# Side-chain substitutions in a nanobody against streptococcal aspartyl-tRNA synthetase

The target, Streptococcus aspartyl-tRNA synthetase or possibly one domain of it: MKMEFFGVMAFIMAVFNIGLSNKVEKLQFRMKKLEKINRKKGESMMSKMIQDLMGSKCQLMFESGVTEEYEIVDVDEEWLKLSRVDKKQQTEIRIVRIDSIRELKPIQ

The starting nanobody: EVQLLESGGGEVQPGGSLRLSCAASGFTIGDYLMSWYRQAPGKQREWVSTILDDGGAWYAESVKGRFTISRDNAKNTLYLQMSSLRAEDTAVYYCATSKDPNDWGYSGSIMYWGQGTLVTVKP

Folding the sequences together gives this model.
């Protein structure tokens, strides 16, 4: 029994294509990891810029386009801690990822 | 389906220690912000601590230096190590998470709560 020449060539090309697919998947995984690292760098630089606004009331525009007012109470490299007193005089704590904020503007 | 189950509560003397656990199912705990809240008798539920996905943690001023939030991603479990306990720490403790991985505590967010575990610090 016999693999015809076309059968052998098709098998070799299939094995080669499987190897290429695995290499592409590995590169795609590495690209996604590098994009996450770069996002963290941008968030770290932004968090240093926000530290000067600690204790200030700010207007924030979120990725949804919604604008809300909060006091900035803490920040780390990726996260922002926000505070607001609601209608019942209770303190509302909101914690948001910095890169989900489109705009941040001190009020007055 | 998200489910949270707290355990480890109990009765303790002032100055004592307890470790609370929150077993999570229906999601991967490491992909979300996780928080502890507590509710003392006759009081409103208050925020205690949040663990961030970058390894950082935030604490309410009343518990800083006494409580430590942590998690074990392999067990999908959140922890609260409480030490130097005081009578005012008596409360039902809840773990909580938001369905939004980038936004916690927003009033329009869907939040998931456990059923709570009681911590009693004897006077």
């Amino acid at each position: 029994m016999k693999m015809e020449f076309f059968g052998v060539m098709a098998f070799i090309m299939a094995v080669f294509n499987i190897g290429l697919s695995n290499k592409v998947e590995k590169l795609q995984f590495r690209m996604k990891k590098l994009e996450k690292i770069n996002r963290k760098k941008g968030e770290s630089m932004m968090s240093k810029m926000i530290q000067d606004l600690m204790g200030s009331k700010c207007q924030l525009m979120f990725e949804s386009g919604v604008t809300e007012e909060y006091e900035i109470v803490d920040v780390d490299e990726e996260w922002l801690k926000l505070s607001r007193v609601d209608k019942k005089q209770q303190t509302e704590i909101r914690i948001v990822r910095i890169d989900s904020i489109r705009e941040l503007k001190p009020i007055q | 389906e998200v489910q949270l189950l707290e355990s480890g509560g109990g009765e303790v003397q002032p100055g004592g220690s307890l470790r609370l656990s929150c077993a999570a199912s229906g999601f991967t705990i490491g992909d979300y912000l996780m928080s502890w809240y507590r509710q003392a008798p006759g009081k409103q539920r208050e925020w205690v601590s949040t663990i961030l996905d970058d390894g950082g943690a935030w604490y309410a001023e009343s518990v800083k230096g006494r409580f430590t939030i942590s998690r074990d991603n392999a067990k999908n479990t959140l922890y609260l190590q409480m030490s130097s306990l005081r009578a005012e720490d008596t409360a039902v403790y809840y773990c909580a998470t938001s369905k939004d991985p980038n936004d916690w505590g927003y009033s329009g967010s869907i939040m998931y709560w456990g059923q709570g575990t009681l911590v009693t610090v004897k006077p």

Residues are numbered sequentially along each chain, without an antibody numbering scheme. All structures and binding outcomes here are computed predictions, not measurements.

The site lies mostly on strands. Target W79 and I95 offer a hydrophobic surface, bordered by acidic D74, D76 and E78 and basic K81, R94 and R97. The binder's CDR2 covers the region around target W79, while its CDR3 pairs backbone to backbone with target I95 and R97. Each step modifies the best design so far, called the reference.

## Step 1: N102D

Between the reference and the N102D variant, neither is predicted to be the better binder. Binder N102, in CDR3, packs against target R97 and hydrogen-bonds to it. Aspartate keeps the packing and backbone bond and forms a salt bridge, perhaps gaining no more than it costs to strip water from the charges. The reference stands.

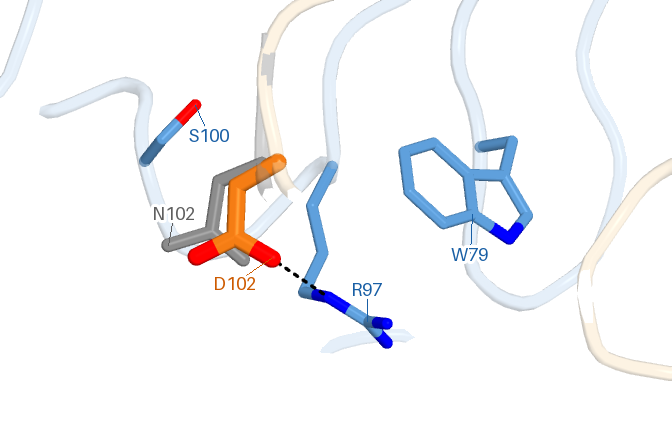
N102D beside target W79, R97 and S100, with the old side chain gray, the new one orange and target residues blue. Each close-up shows one of several predicted models, with close polar atoms joined by dashes; the discussion ignores those that don't recur across predictions.

## Step 2: L33Y and N102E

With L33Y and N102E, the binder is predicted to hold the target far less firmly. Binder L33, in CDR1, rests on target W79 and I95, and binder N102 meets target R97. The variant cannot be placed reliably, so its contacts are unknown. Tyrosine may crowd the patch, or glutamate may reach too far. Neither is kept.

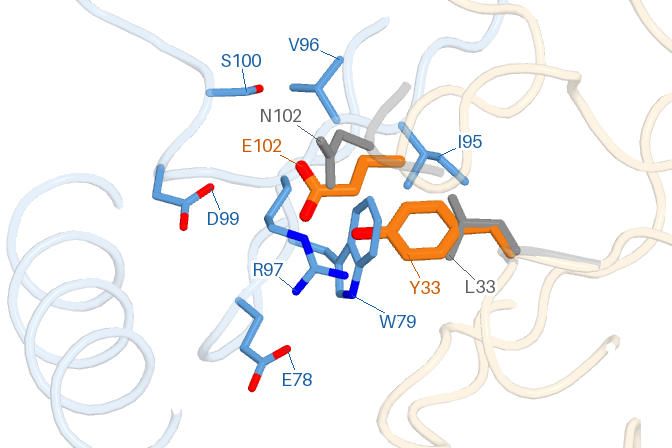
L33Y and N102E overlaid on the reference pose, near target W79, I95 and R97.

## Step 3: D54S

D54S is predicted to make the binder more potent than the reference. In CDR2, binder D54 puts a negative charge near target D76 and E78. Neutral serine instead hydrogen-bonds to D76, and binder L52 gains packing against that same residue. Relief of charge repulsion probably contributes, and this variant becomes the reference.

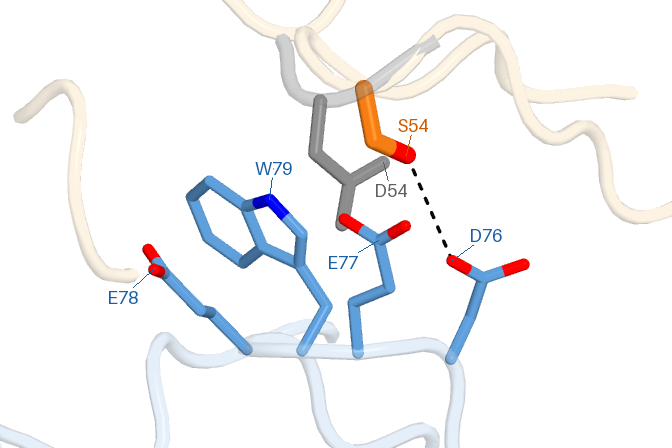
D54S beside target D76, E77, E78 and W79.

## Step 4: L33V

L33V is predicted to roughly preserve affinity. Binder L33 touches target W79 and I95, whereas the shorter valine reaches only W79. The I95 contact therefore seems dispensable from this position. The reference keeps leucine.

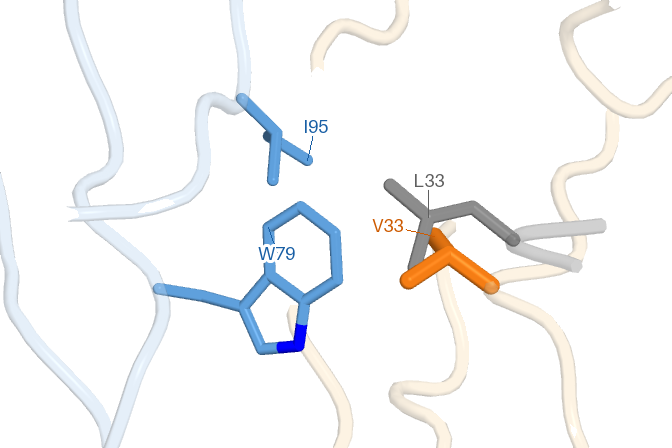
L33V beside target W79 and I95.

## Step 5: L33W, W58H and Y106W

Following L33W, W58H and Y106W, predicted affinity decreases sharply. Binder W58, in CDR2, hydrogen-bonds to target D74 and spreads across target D74 to D76, W79 to K81, and I95. Histidine offers much less surface, while the new tryptophans add bulk where binder L33 meets the hydrophobic patch and binder Y106 meets target R94. Without a dependable model of the complex, these effects cannot be separated. The reference stays.

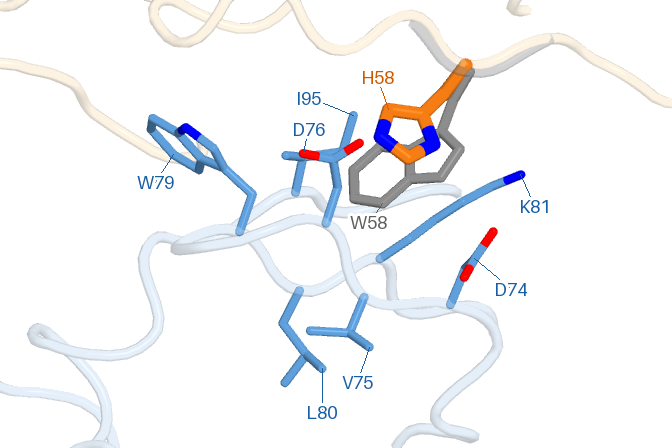
W58H overlaid on the reference pose, near target D74, W79, K81 and I95.

## Step 6: L33H and W58Y

The predicted outcome of L33H and W58Y for target engagement is a large loss. Both original binder residues touch target W79 and I95, and the variant's placement is uncertain. Histidine may be too polar for that patch, and tyrosine, although aromatic, may not span what tryptophan covers. Both are discarded.

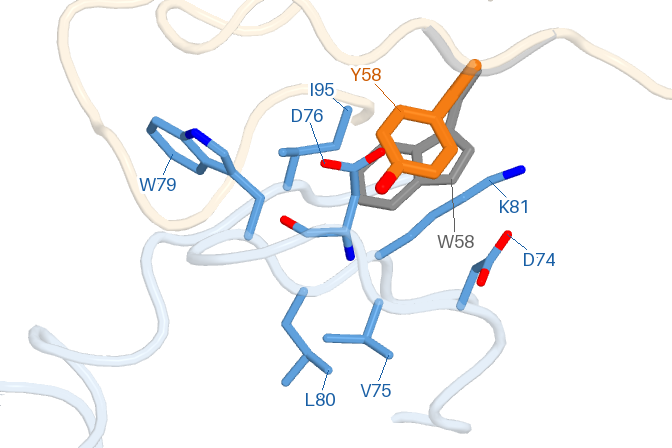
W58Y overlaid on the reference pose, near target D74, W79 and I95.

## Step 7: Y59T

Of the reference and the Y59T variant, neither is expected to bind appreciably better. Binder Y59, in CDR2, only grazes target K81, and threonine makes no consistent contact. The ring apparently adds little to the interface. The reference is unchanged.

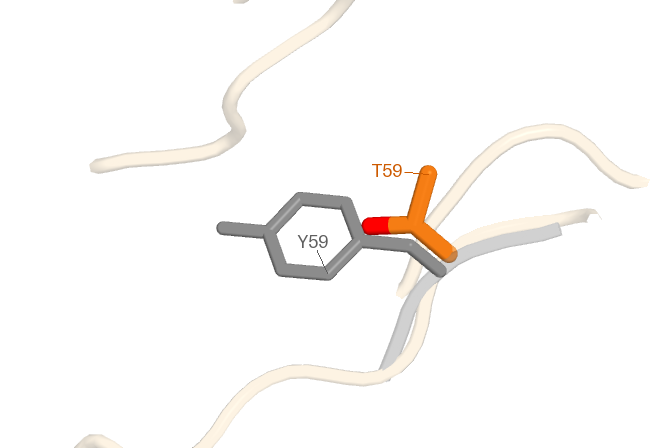
Y59T, with no target residue near enough to be drawn.

## Step 8: L33M, Y59D and Y106I

With L33M, Y59D and Y106I, the modelled binder holds the target less firmly. Binder M33 retains leucine's contacts with target W79 and I95, and binder D59, like tyrosine, just brushes target K81. Binder I106 gives up the packing against target R94, while binder S107 gains a hydrogen bond to target E92. These mixed changes identify no single cause, and none of the substitutions is retained.

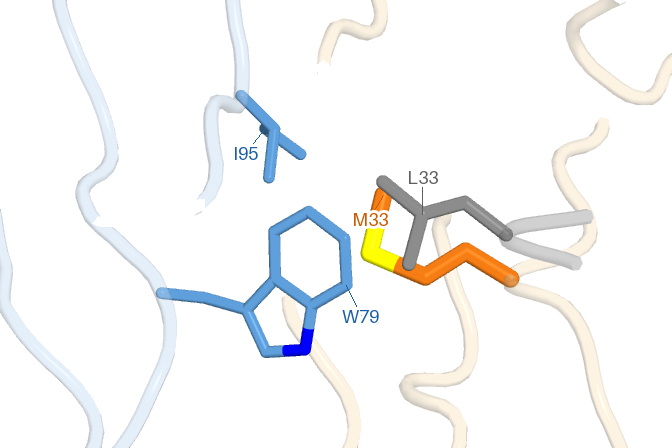
L33M beside target W79 and I95.

## Step 9: L33M, G56L and W58D

L33M, G56L and W58D are expected to render the binder far less potent. No trustworthy bound arrangement emerges. Aspartate at binder position 58 would replace a broad ring with a negative charge near target D74 and D76. Leucine might also crowd the spot where binder G56 skims target D76, whereas methionine at binder position 33 kept its contacts in step 8. The reference stands.

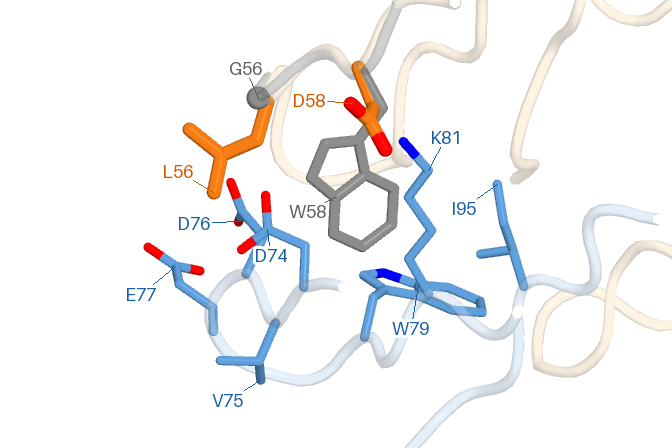
W58D and G56L overlaid on the reference pose, near target D74, D76 and W79.

## Step 10: W58L and N102D

W58L with N102D is predicted to reduce affinity greatly. The variant's contacts cannot be assigned with confidence. Since N102D alone is tolerated beside target R97 in step 1, W58L is the likely cause. Leucine is hydrophobic, but lacks both tryptophan's wide face and its hydrogen-bond donor for target D74. The pair is dropped.

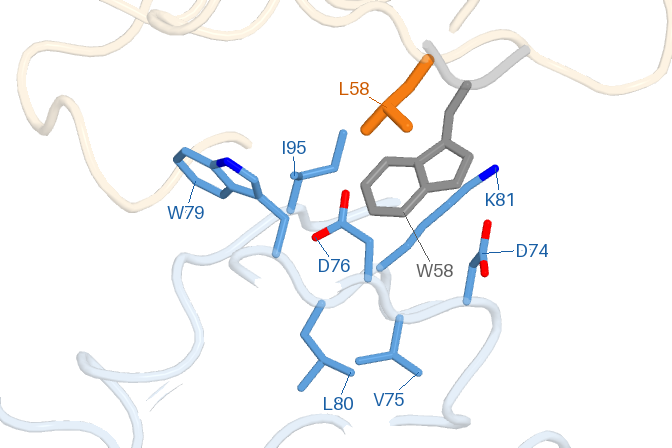
W58L beside target D74, W79, K81 and I95.

## Step 11: L33I, T50F and D53Y

After L33I, T50F and D53Y, computed affinity falls steeply. In the reference, binder L33 and T50 lean on target I95, and binder D53, in CDR2, hydrogen-bonds to target W79. Two new rings and a differently branched side chain may not fit here, though the complex is too uncertain to tell. None is carried forward.

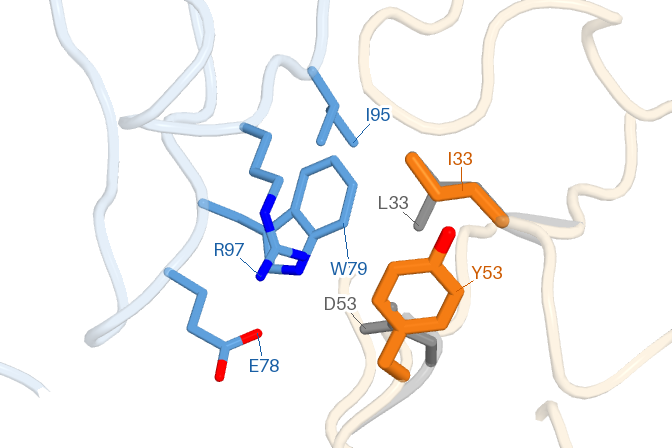
D53Y and L33I beside target E78, W79, I95 and R97.

## Step 12: T50V and L52N

For T50V and L52N, the predicted result is a loss of engagement. In CDR2, binder V50 makes only glancing contact with target I95, where threonine packed. Binder N52 keeps leucine's contact with target W79 but loses target D76.

Elsewhere, binder W104 gains packing on target I95, but binder Q44 and W47 lose theirs on target Q90 and K81, and binder S54 loses its bond to target D76. Such scattered changes suggest a shift in how the binder sits. The reference stays.

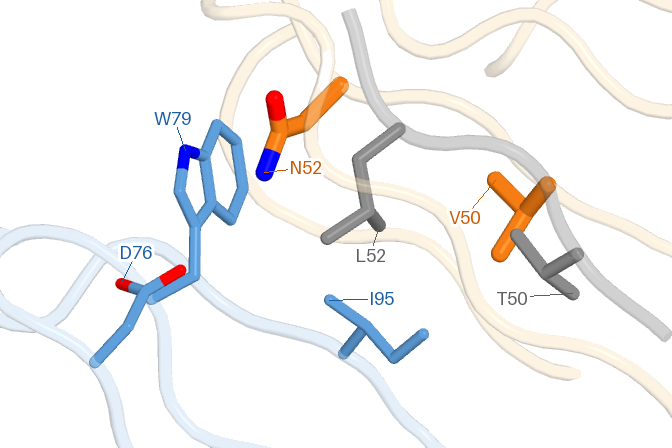
T50V and L52N beside target D76, W79 and I95.

## Step 13: N102D and W104V

Of the reference and the variant with N102D and W104V, the better predicted binder is the variant. Binder D102 again forms a salt bridge with target R97, and binder V104 keeps tryptophan's backbone bond to target I95, although binder S54 loses its bond to target D76.

N102D alone made little difference in the starting design, so the gain may involve valine, the combination or the changed background. The contacts do not settle this. Both substitutions enter the reference.

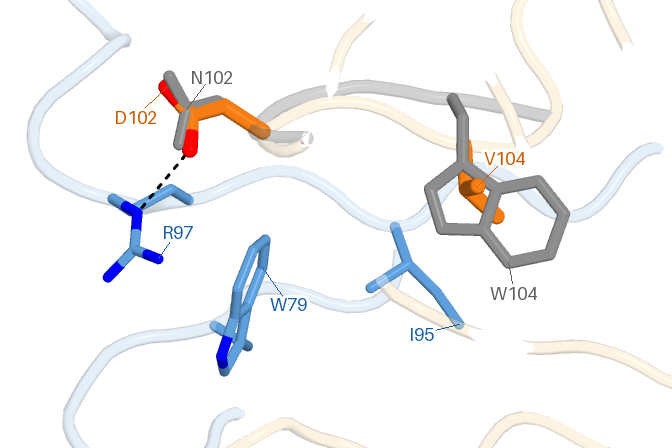
N102D and W104V beside target W79, I95 and R97.

## Step 14: L33W and W58Q

With L33W and W58Q, the binder is expected to grip the target much less firmly. Its bound position is unresolved. Glutamine can donate hydrogen bonds but probably cannot reproduce binder W58's broad packing, and tryptophan at binder position 33 may be too large beside target W79 and I95. Neither is kept.

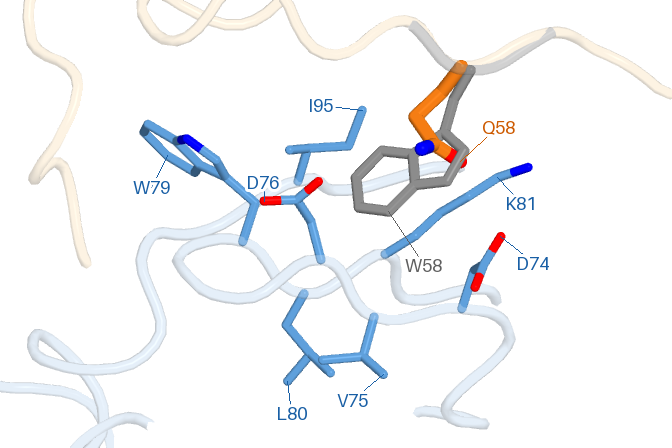
W58Q overlaid on the reference pose, near target D74, W79, K81 and I95.

## Step 15: L33I, D53S and V104W

L33I, D53S and V104W are predicted to leave the binder far less potent. Binder I33 still touches target W79 and I95, and binder W104 keeps the backbone bond. Binder S53 retains the hydrogen bond to target W79 and removes a like charge near target E78, but gives up packing on W79 and a salt bridge to target R97.

Binder W47 and W58 also lose contact with target I93 and D76, respectively, while binder S54 regains its bond to D76. Losing the aspartate and restoring the bulky tryptophan could both contribute. The reference is unchanged.

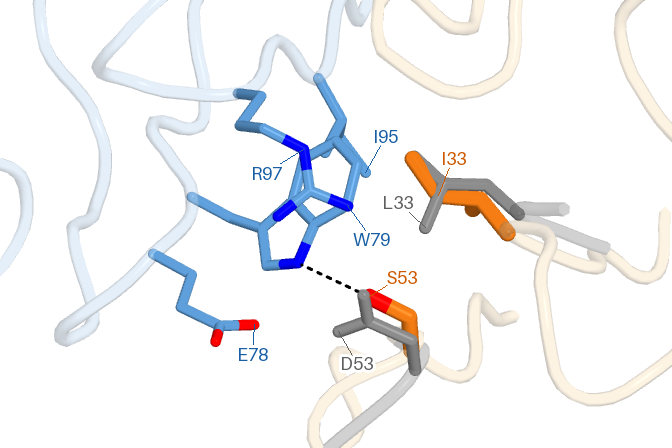
D53S and L33I beside target E78, W79, I95 and R97.

## Step 16: S54T, V104Y and Y106P

S54T, V104Y and Y106P are predicted to enhance affinity. Where binder S54 only brushes target D76, threonine hydrogen-bonds to it and packs against target E77. Binder Y104 keeps the backbone bond to target I95 and adds packing on target W79.

Binder P106 loses tyrosine's contact with target R94, while binder S107 gains a hydrogen bond to target E92. The added contacts plausibly outweigh the lost one, but no substitution can be credited alone. All three are kept.

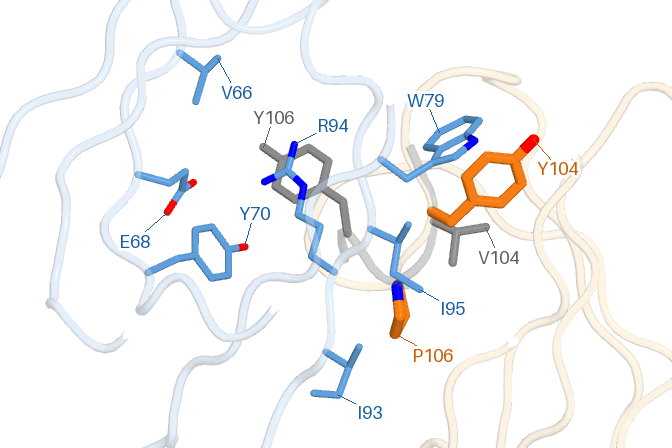
V104Y and Y106P beside target residues including Y70, W79, R94 and I95.

## What the predictions favor

The best design overall comes from step 16: EVQLLESGGGEVQPGGSLRLSCAASGFTIGDYLMSWYRQAPGKQREWVSTILDTGGAWYAESVKGRFTISRDNAKNTLYLQMSSLRAEDTAVYYCATSKDPDDYGPSGSIMYWGQGTLVTVKP

It differs from the start by D54T, N102D, W104Y and Y106P, and is predicted to bind far better, with a confidently modelled interface.

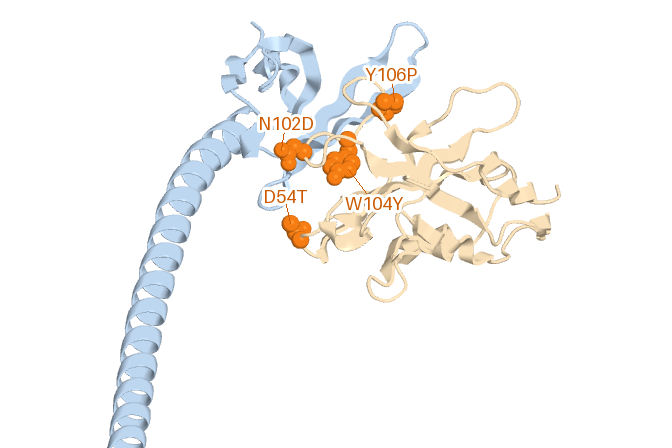
The final complex, with the target pale blue, the binder pale orange and side chains that differ from the start as orange spheres.

The predictions favor tryptophan at binder position 58, covering the strand surface around target W79 and bonding to target D74. Every variant replacing it fares far worse, though each also carries other substitutions. Around it, binder W47, T50 and L52 supply packing. Binder position 33 accepts leucine or valine, while rings there appear only in poorly performing combinations.

Near the target's acidic D76 to E78, a small neutral hydroxyl side chain is favored at binder position 54. Negative charge suits binder positions 102 and 103, which pair with target R97 and R94. Binder position 104 keeps its backbone bond to target I95 with each side chain tried, and tyrosine also reaches target W79. Binder positions 59 and 106 appear not to need their rings, and binder S107 bonds to target Y70 and E92 in the best design.

The predictions argue against aspartate at binder position 54 and against shrinking binder W58. More tentatively, they disfavor added bulk at binder positions 33 and 50, a polar residue at 52, and the replacement of binder D53.